# Minibinder design against the co-chaperone HscB

The target was the co-chaperone HscB from Paraglaciecola.

Target sequence: MNYFELFKIPVSFDVDLSVLPQTYQQLQRLTHPDKFASGSEQQKLVALQKNAQVNEAYSVLKSPLSRAEYLLSLRGIDLQHEQQTIKDTAFLMQQMEWREELAEIDEQADPLSALSTLELEIQQSVKNDLARLREYLESEQLDANEKAADIIRQLKFLYKMLTEIELKEDSLSDF

Starting binder: MKTEEKKKILEEFKEYVEELYKKSGDDDEVEFIAYIFRSVKDSDDFSPEFLRRIARWFKRRLRRR

A model of the two together, with the target as the first chain:
Amino acid sequence: MNYFELFKIPVSFDVDLSVLPQTYQQLQRLTHPDKFASGSEQQKLVALQKNAQVNEAYSVLKSPLSRAEYLLSLRGIDLQHEQQTIKDTAFLMQQMEWREELAEIDEQADPLSALSTLELEIQQSVKNDLARLREYLESEQLDANEKAADIIRQLKFLYKMLTEIELKEDSLSDF
Amino acid sequence: MKTEEKKKILEEFKEYVEELYKKSGDDDEVEFIAYIFRSVKDSDDFSPEFLRRIARWFKRRLRRR
């Protein structure tokens, strides 16, 4: 039983994030160890295992990146242990340039403004990549899954950079 | 000559990746640099100029740590 089936939703990149937490809460109530407090030790163990599965499934399904990675795993593509790389020179150069800009942020005339501009550029790249990712995950083209995997690898770097920017932004806000 | 130059650059990258991992552990820049290393190792599509730019960038990042 995959995580989509556990949540009784279609196997798809598109997930209704306004409904997903409600399903999670319902599954949590049904599998919570408190419901089995008077049960056998075996019943308590099964409940704990099911509750852990529900928590993992929610964690995977609620994030577009982990959701896409999970979808590819259901299709037989394991990105965690794959050493395959992308020959995307443009992405590598853009990443290097953005990382240099972030490293020099404190030297700018207005560091918070420069940081906001950088964040917007990266957010636009994420938005574009997510749109392409959806298109490839829904495509029946022969190489669509491999192209989706390439986008997932790029998105991982972009999201991590956004996290670093958020931390820097908090640091510079002096609160 | 180009193959020998690429080999020299790759050995330099390997040393920097190992040193950075030792200093920083598991962070996103280490992961990105490791990704660059694998991409360069497995492909002949990168020019010597691009490889030297990556090497200079990597040395610069390592010094900032």

Every structure and binding outcome described here was predicted by computation, not measured.

## Round 1: D45L

Asp45, in a binder loop, formed a salt bridge with the target's Lys87. With leucine there, the design scored about level with the starting binder, which remained the current lead. Leu45 only grazed the target's Ile86 and Thr89, while the binder's helix 2 gained some packing and lost a hydrogen bond. The salt bridge appeared dispensable.

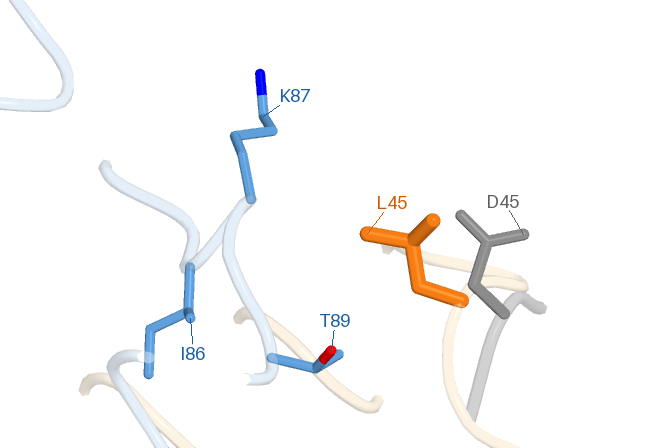
D45L with target Ile86, Lys87 and Thr89, showing the old side chain in gray, the new one in orange and target residues in blue. These views use one predicted model apiece and draw its polar contacts as dashes; the text follows the consensus of the predictions, so the two can differ.

## Round 2: S39N

Ser39, on the binder's helix 2, lay just within reach of the target's Thr85 and Ile86. The swap to asparagine scored below the current lead. No reliable binding pose emerged, so there were no contacts to interpret, though the larger side chain may have lacked room.

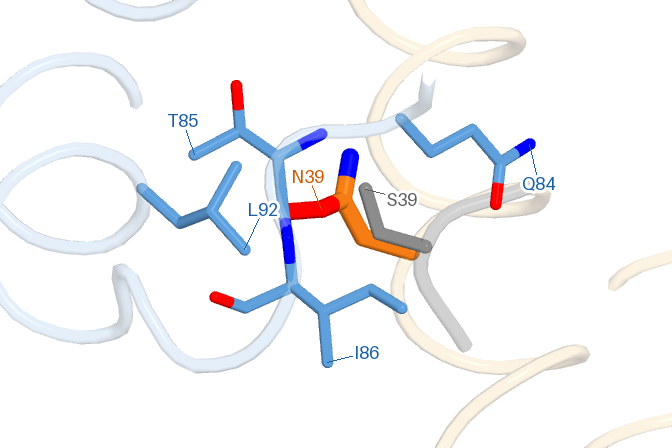
S39N beside target Gln84, Thr85, Ile86 and Leu92.

## Round 3: R38E

The binder's neighboring Arg38 brushed the target's Gln83 and Thr85. Reversing its charge with glutamate gave a design that scored below the current lead. The binder could not be placed with confidence, an effect that arginine's faint contacts did not explain.

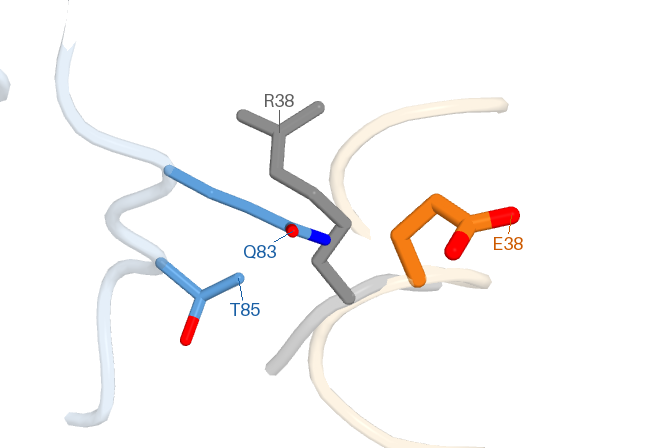
R38E near target Gln83 and Thr85.

## Round 4: R64K

At the end of the binder's helix 3, Arg64 made a salt bridge with the target's Glu100 and rested against Ala103. Lysine scored on a par with the current lead and was not kept. It paired with the target's Glu104 instead, so one salt bridge probably stood in for another.

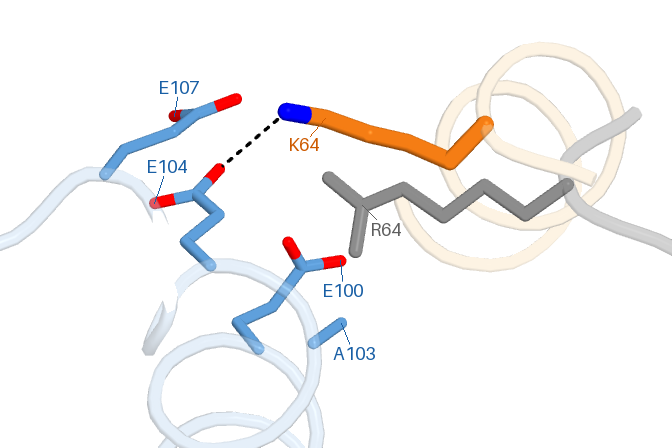
R64K with target Glu100, Ala103, Glu104 and Glu107.

## Round 5: S39E

Glutamate replaced the binder's Ser39, which lightly touched the target's Thr85 and Ile86. The variant scored below the current lead. As with asparagine, the pose was uncertain. Since a neutral and a charged replacement both did poorly, size seemed a likelier cause than charge alone.

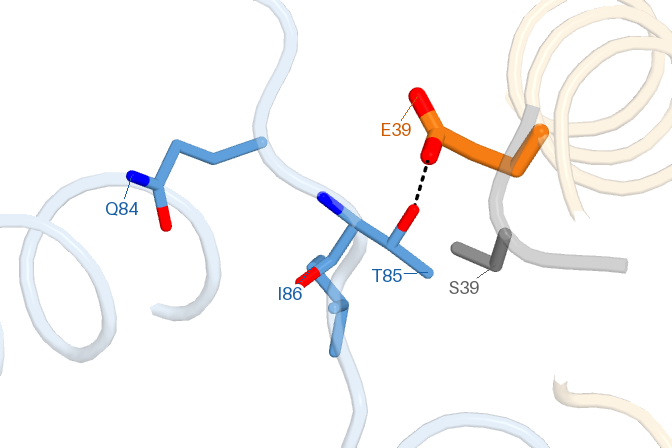
S39E beside target Gln84, Thr85 and Ile86.

## Round 6: W57Y

Trp57, on the binder's helix 3, lay against the target's Met96, Arg99 and Glu100, hydrogen bonding to Glu100 and the Met96 backbone. The tyrosine variant scored far above the current lead and took its place.

Tyr57 kept the same packing partners without either hydrogen bond. Elsewhere, binder Glu29 gained a salt bridge to target Arg99, and binder Arg53 switched its salt bridge from target Glu97 to Glu100. The binder's Ile36 took over from Phe32 and Phe46 against target Leu92. The smaller ring may have let both helices settle more favorably.

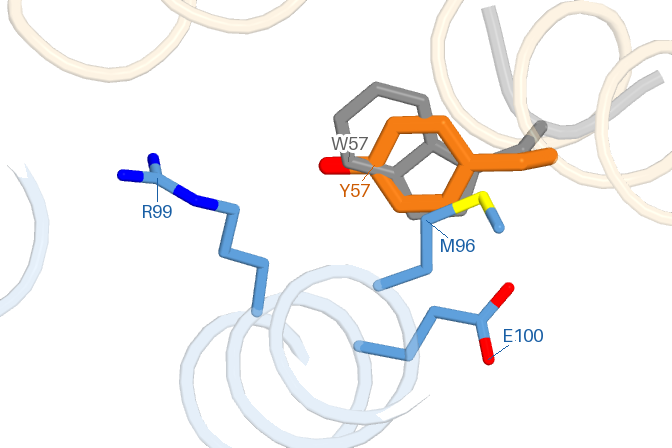
W57Y against target Met96, Arg99 and Glu100.

## Round 7: R38L

The binder's Arg38, still only skimming the target's Gln83 and Thr85, became leucine. This scored below the current lead. Leu38 scarcely reached Gln83, and amid several packing changes, binder Tyr35 lost its hydrogen bond to the backbone of target Ile86. Taken with R38E, this suggested that arginine helped indirectly, perhaps through its charge.

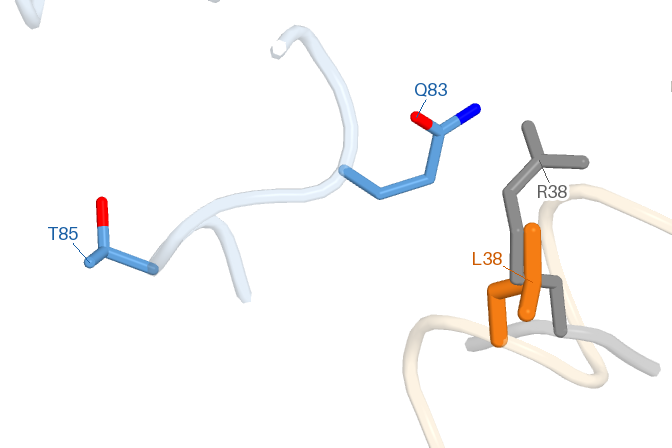
R38L near target Gln83 and Thr85.

## Round 8: E31H/Y57E

The binder's Glu31, on helix 2 and salt-bridged to target Lys160, became histidine, while its Tyr57, lying on target Met96, Arg99 and Glu100, became glutamate. The pair scored far below the current lead and yielded no trustworthy pose. Removing an acid near Lys160 and replacing a ring with an acid near Glu100 were both plausible causes, which this round could not separate.

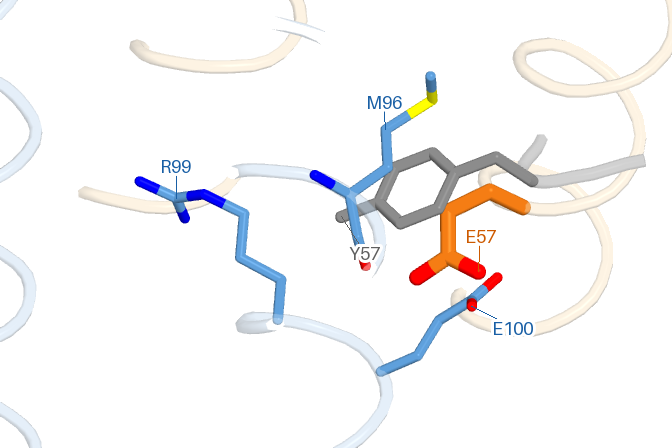
Y57E with target Met96, Arg99 and Glu100, the variant superimposed on the earlier design's pose.

## Round 9: D42E

Asp42, on the binder's helix 2, made marginal contact with the target's Thr85. Lengthened to glutamate, it scored about the same as the current lead and was not retained. Glu42 hydrogen bonded to Thr85, but such a bond at the rim probably competed with water and added little.

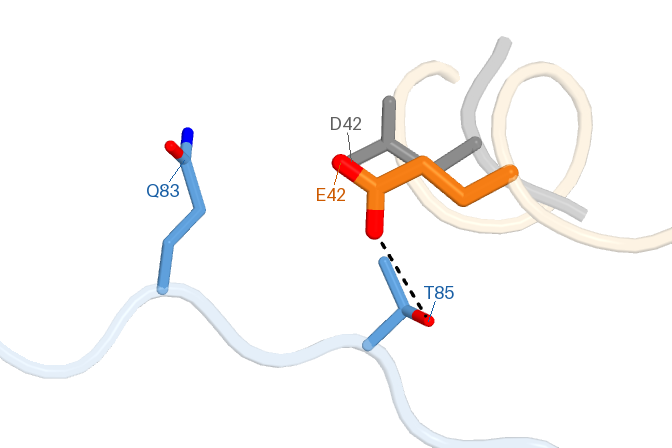
D42E near target Gln83 and Thr85.

## Round 10: Y35I

Tyr35, on the binder's helix 2, contacted the target's Thr85, Ile86 and Phe157 and hydrogen bonded to the Ile86 backbone. Isoleucine scored level with the current lead, which stayed in place. Ile35 lost the hydrogen bond but kept the packing and added target Gln84, suggesting that an aromatic ring was not essential here.

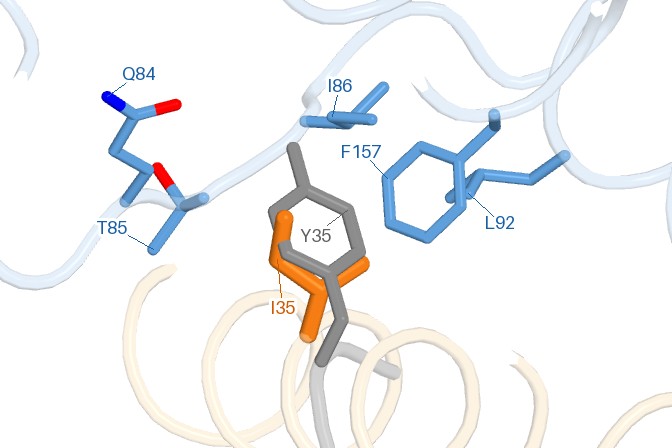
Y35I among target Gln84, Thr85, Ile86, Leu92 and Phe157.

## Round 11: D28F

Early in the binder's helix 2, Asp28 formed a salt bridge with the target's Arg99 and sat against Lys160 and Glu164. Phenylalanine scored below the current lead. Its ring leaned on Arg99 and Lys160, but this packing apparently did not make up for the lost charge pair.

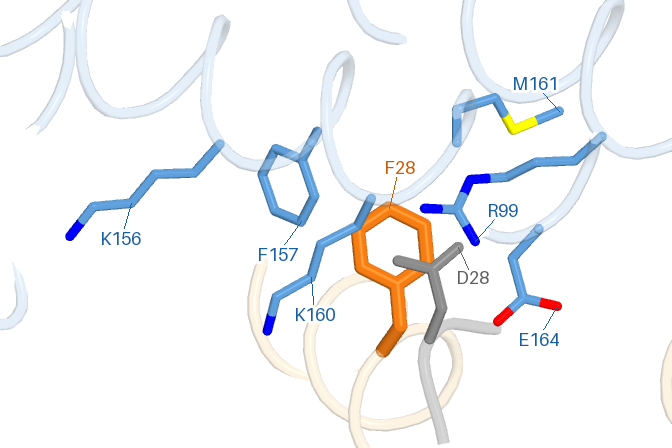
D28F with target residues including Arg99, Lys160 and Glu164.

## Round 12: R64Q

In the current lead, binder Arg64 only grazed the target's Ala103, Glu104 and Glu107. Glutamine scored neither clearly above nor below that design and was set aside. Its contacts with Ala103 and Glu104 were also faint. Like the lysine swap, it pointed to a tolerant position.

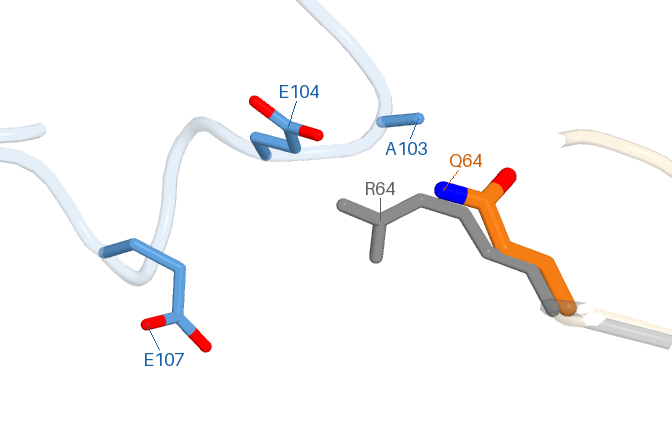
R64Q near target Ala103, Glu104 and Glu107.

## Round 13: D28F/Y35E

Phenylalanine replaced binder Asp28, the salt-bridge partner of target Arg99, and glutamate replaced binder Tyr35, which touched target Thr85, Ile86 and Phe157. Together they scored below the current lead.

Phe28 made a backbone hydrogen bond to the target's Arg99 and spread across Arg99, Leu102, Lys160, Met161 and Glu164. Glu35 bonded to the target's Ile86 backbone and touched Ile86 and Phe157. Because D28F had already done poorly alone, the missing salt bridge was the likelier cause.

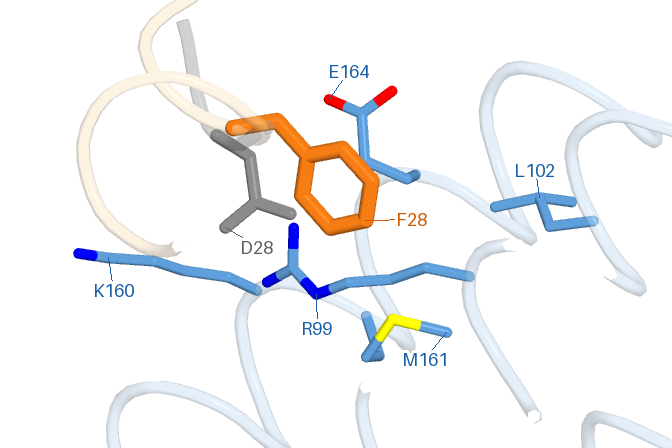
D28F among target Arg99, Leu102, Lys160, Met161 and Glu164.

## Round 14: E31L

Leucine took the place of binder Glu31, which paired with the target's Lys160. The design scored below the current lead. Leu31 hardly reached the lysine, and binder Ile36 lost contact with target Leu92. As at binder position 28, the target's basic patch seemed to prefer an acid.

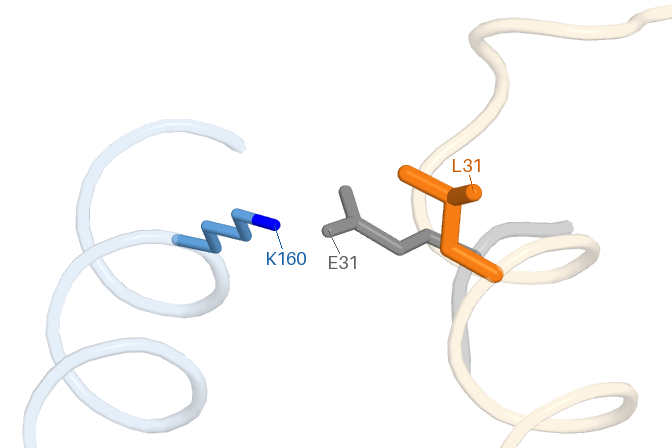
E31L opposite target Lys160.

## Round 15: I36L/R61M

Ile36, on the binder's helix 2, touched the target's Leu92, and Arg61, on helix 3, hydrogen bonded to the backbone of target Arg99. With leucine and methionine in their respective places, the design scored above the current lead, and both swaps were carried forward.

Leu36 reached both Leu92 and Met96 of the target, while Met61 lay along its Arg99, Glu100 and Ala103. The binder's Phe32 and Phe46 also returned to Leu92. Fuller hydrophobic packing was a likely reason, although neither swap was tested alone.

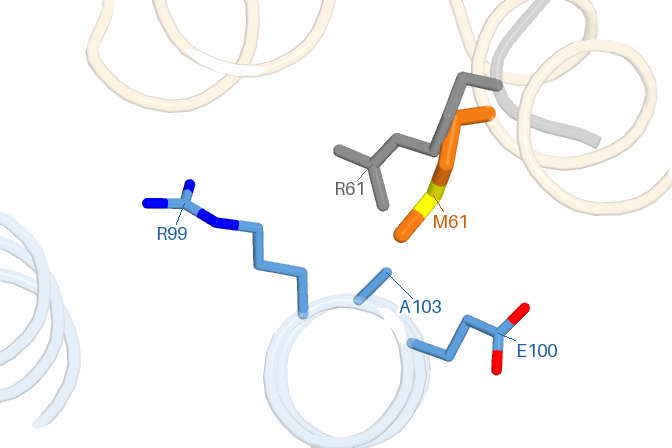
R61M against target Arg99, Glu100 and Ala103.

## Round 16: D45L/F50Q

The binder's Asp45, now without a consistent target partner, became leucine. Its Phe50, on helix 3 and covering target Thr89, Leu92, Met93 and Met96, became glutamine. The combination scored about even with the current lead and was not adopted.

Gln50 kept only Met93, Leu45 met target Lys87, and binder Arg53 regained its salt bridge to target Glu97. These new contacts may have offset the packing lost around target Leu92.

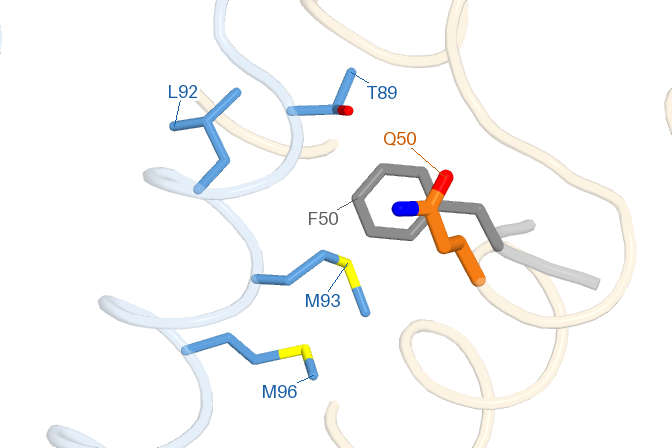
F50Q with target Thr89, Leu92, Met93 and Met96.

## Round 17: D45L

Leucine was next tried alone in place of binder Asp45, which had no stable contact with the target. It scored far below the current lead. The pose shifted, Leu45 landed on target Met93, and the binder's Asp28 and Glu31 lost their salt bridges to target Arg99 and Lys160.

The leucine may have favored a competing arrangement on the hydrophobic patch. Designs carrying it had held level in rounds 1 and 16, so its effect seemed to depend on the surrounding sequence.

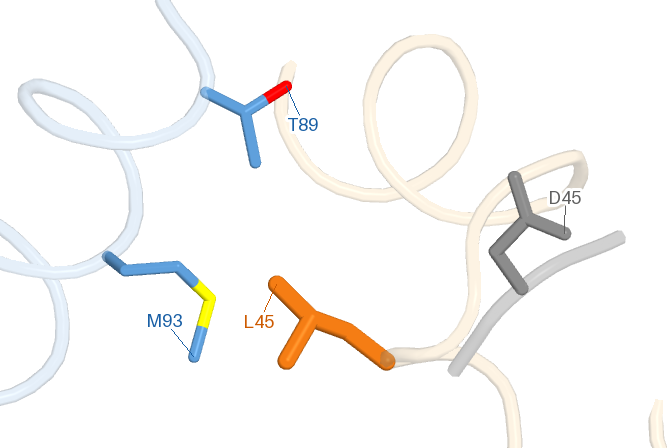
D45L with target Thr89 and Met93, the old binder superimposed on the new pose.

## Round 18: Y35E

Binder Tyr35 now touched the target's Thr85, Ile86, Leu92 and Phe157 and hydrogen bonded to the Ile86 backbone. Glutamate, this time with binder Asp28 intact, scored above the current lead and was kept.

Glu35 preserved that hydrogen bond and the contacts with Ile86 and Phe157, while binder Ser39 gained its own bond to the Ile86 backbone. A slimmer side chain that could still hydrogen bond, unlike isoleucine, may have fitted this target loop better.

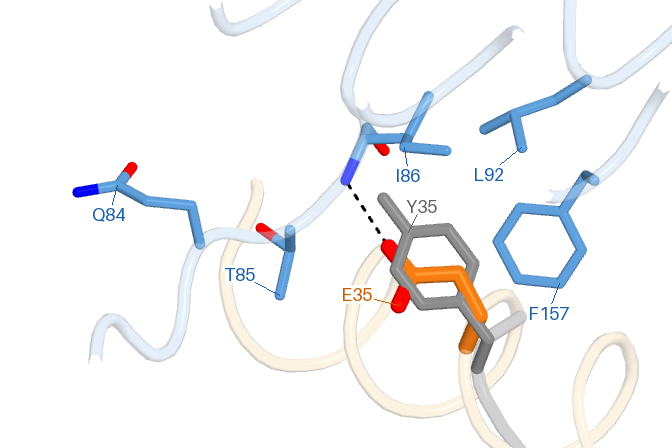
Y35E among target Gln84, Thr85, Ile86, Leu92 and Phe157.

## The final design

The best design carried Y35E/I36L/W57Y/R61M. It scored far above the starting binder, and its interface was predicted with confidence.

Final sequence: MKTEEKKKILEEFKEYVEELYKKSGDDDEVEFIAELFRSVKDSDDFSPEFLRRIARYFKRMLRRR

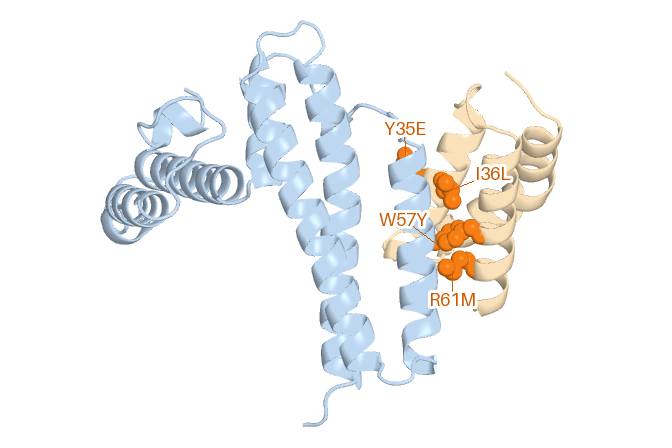
The final complex, with the target in pale blue, the binder in pale orange and side chains that differ from the start as orange spheres.

## What the target wants from a binder

The predictions favored a hydrophobic center, with binder Phe32, Leu36, Phe46, Phe50 and Ile54 covering the target's Leu92, Met93, Met96 and Phe157. Beside it, tyrosine was strongly preferred to tryptophan at binder position 57, and Leu36 and Met61 helped as a pair.

Around that center, they favored complementary charges: binder Asp28, Glu29 and Glu31 facing target Arg99 and Lys160, and binder Arg53 and Arg60 facing target Glu100 and Glu104. At the target's Ile86 loop, the preferred binder residues were Glu35 and a small Ser39, both hydrogen bonding to the backbone. Binder positions 42 and 64 tolerated the polar swaps tried.

The binder changes that the predictions disfavored were hydrophobic replacements for the acids at 28 and 31, larger side chains at 39, loss of Arg38 and the E31H/Y57E combination. Leucine at loop position 45 brought no gain and, in one setting, a large predicted loss.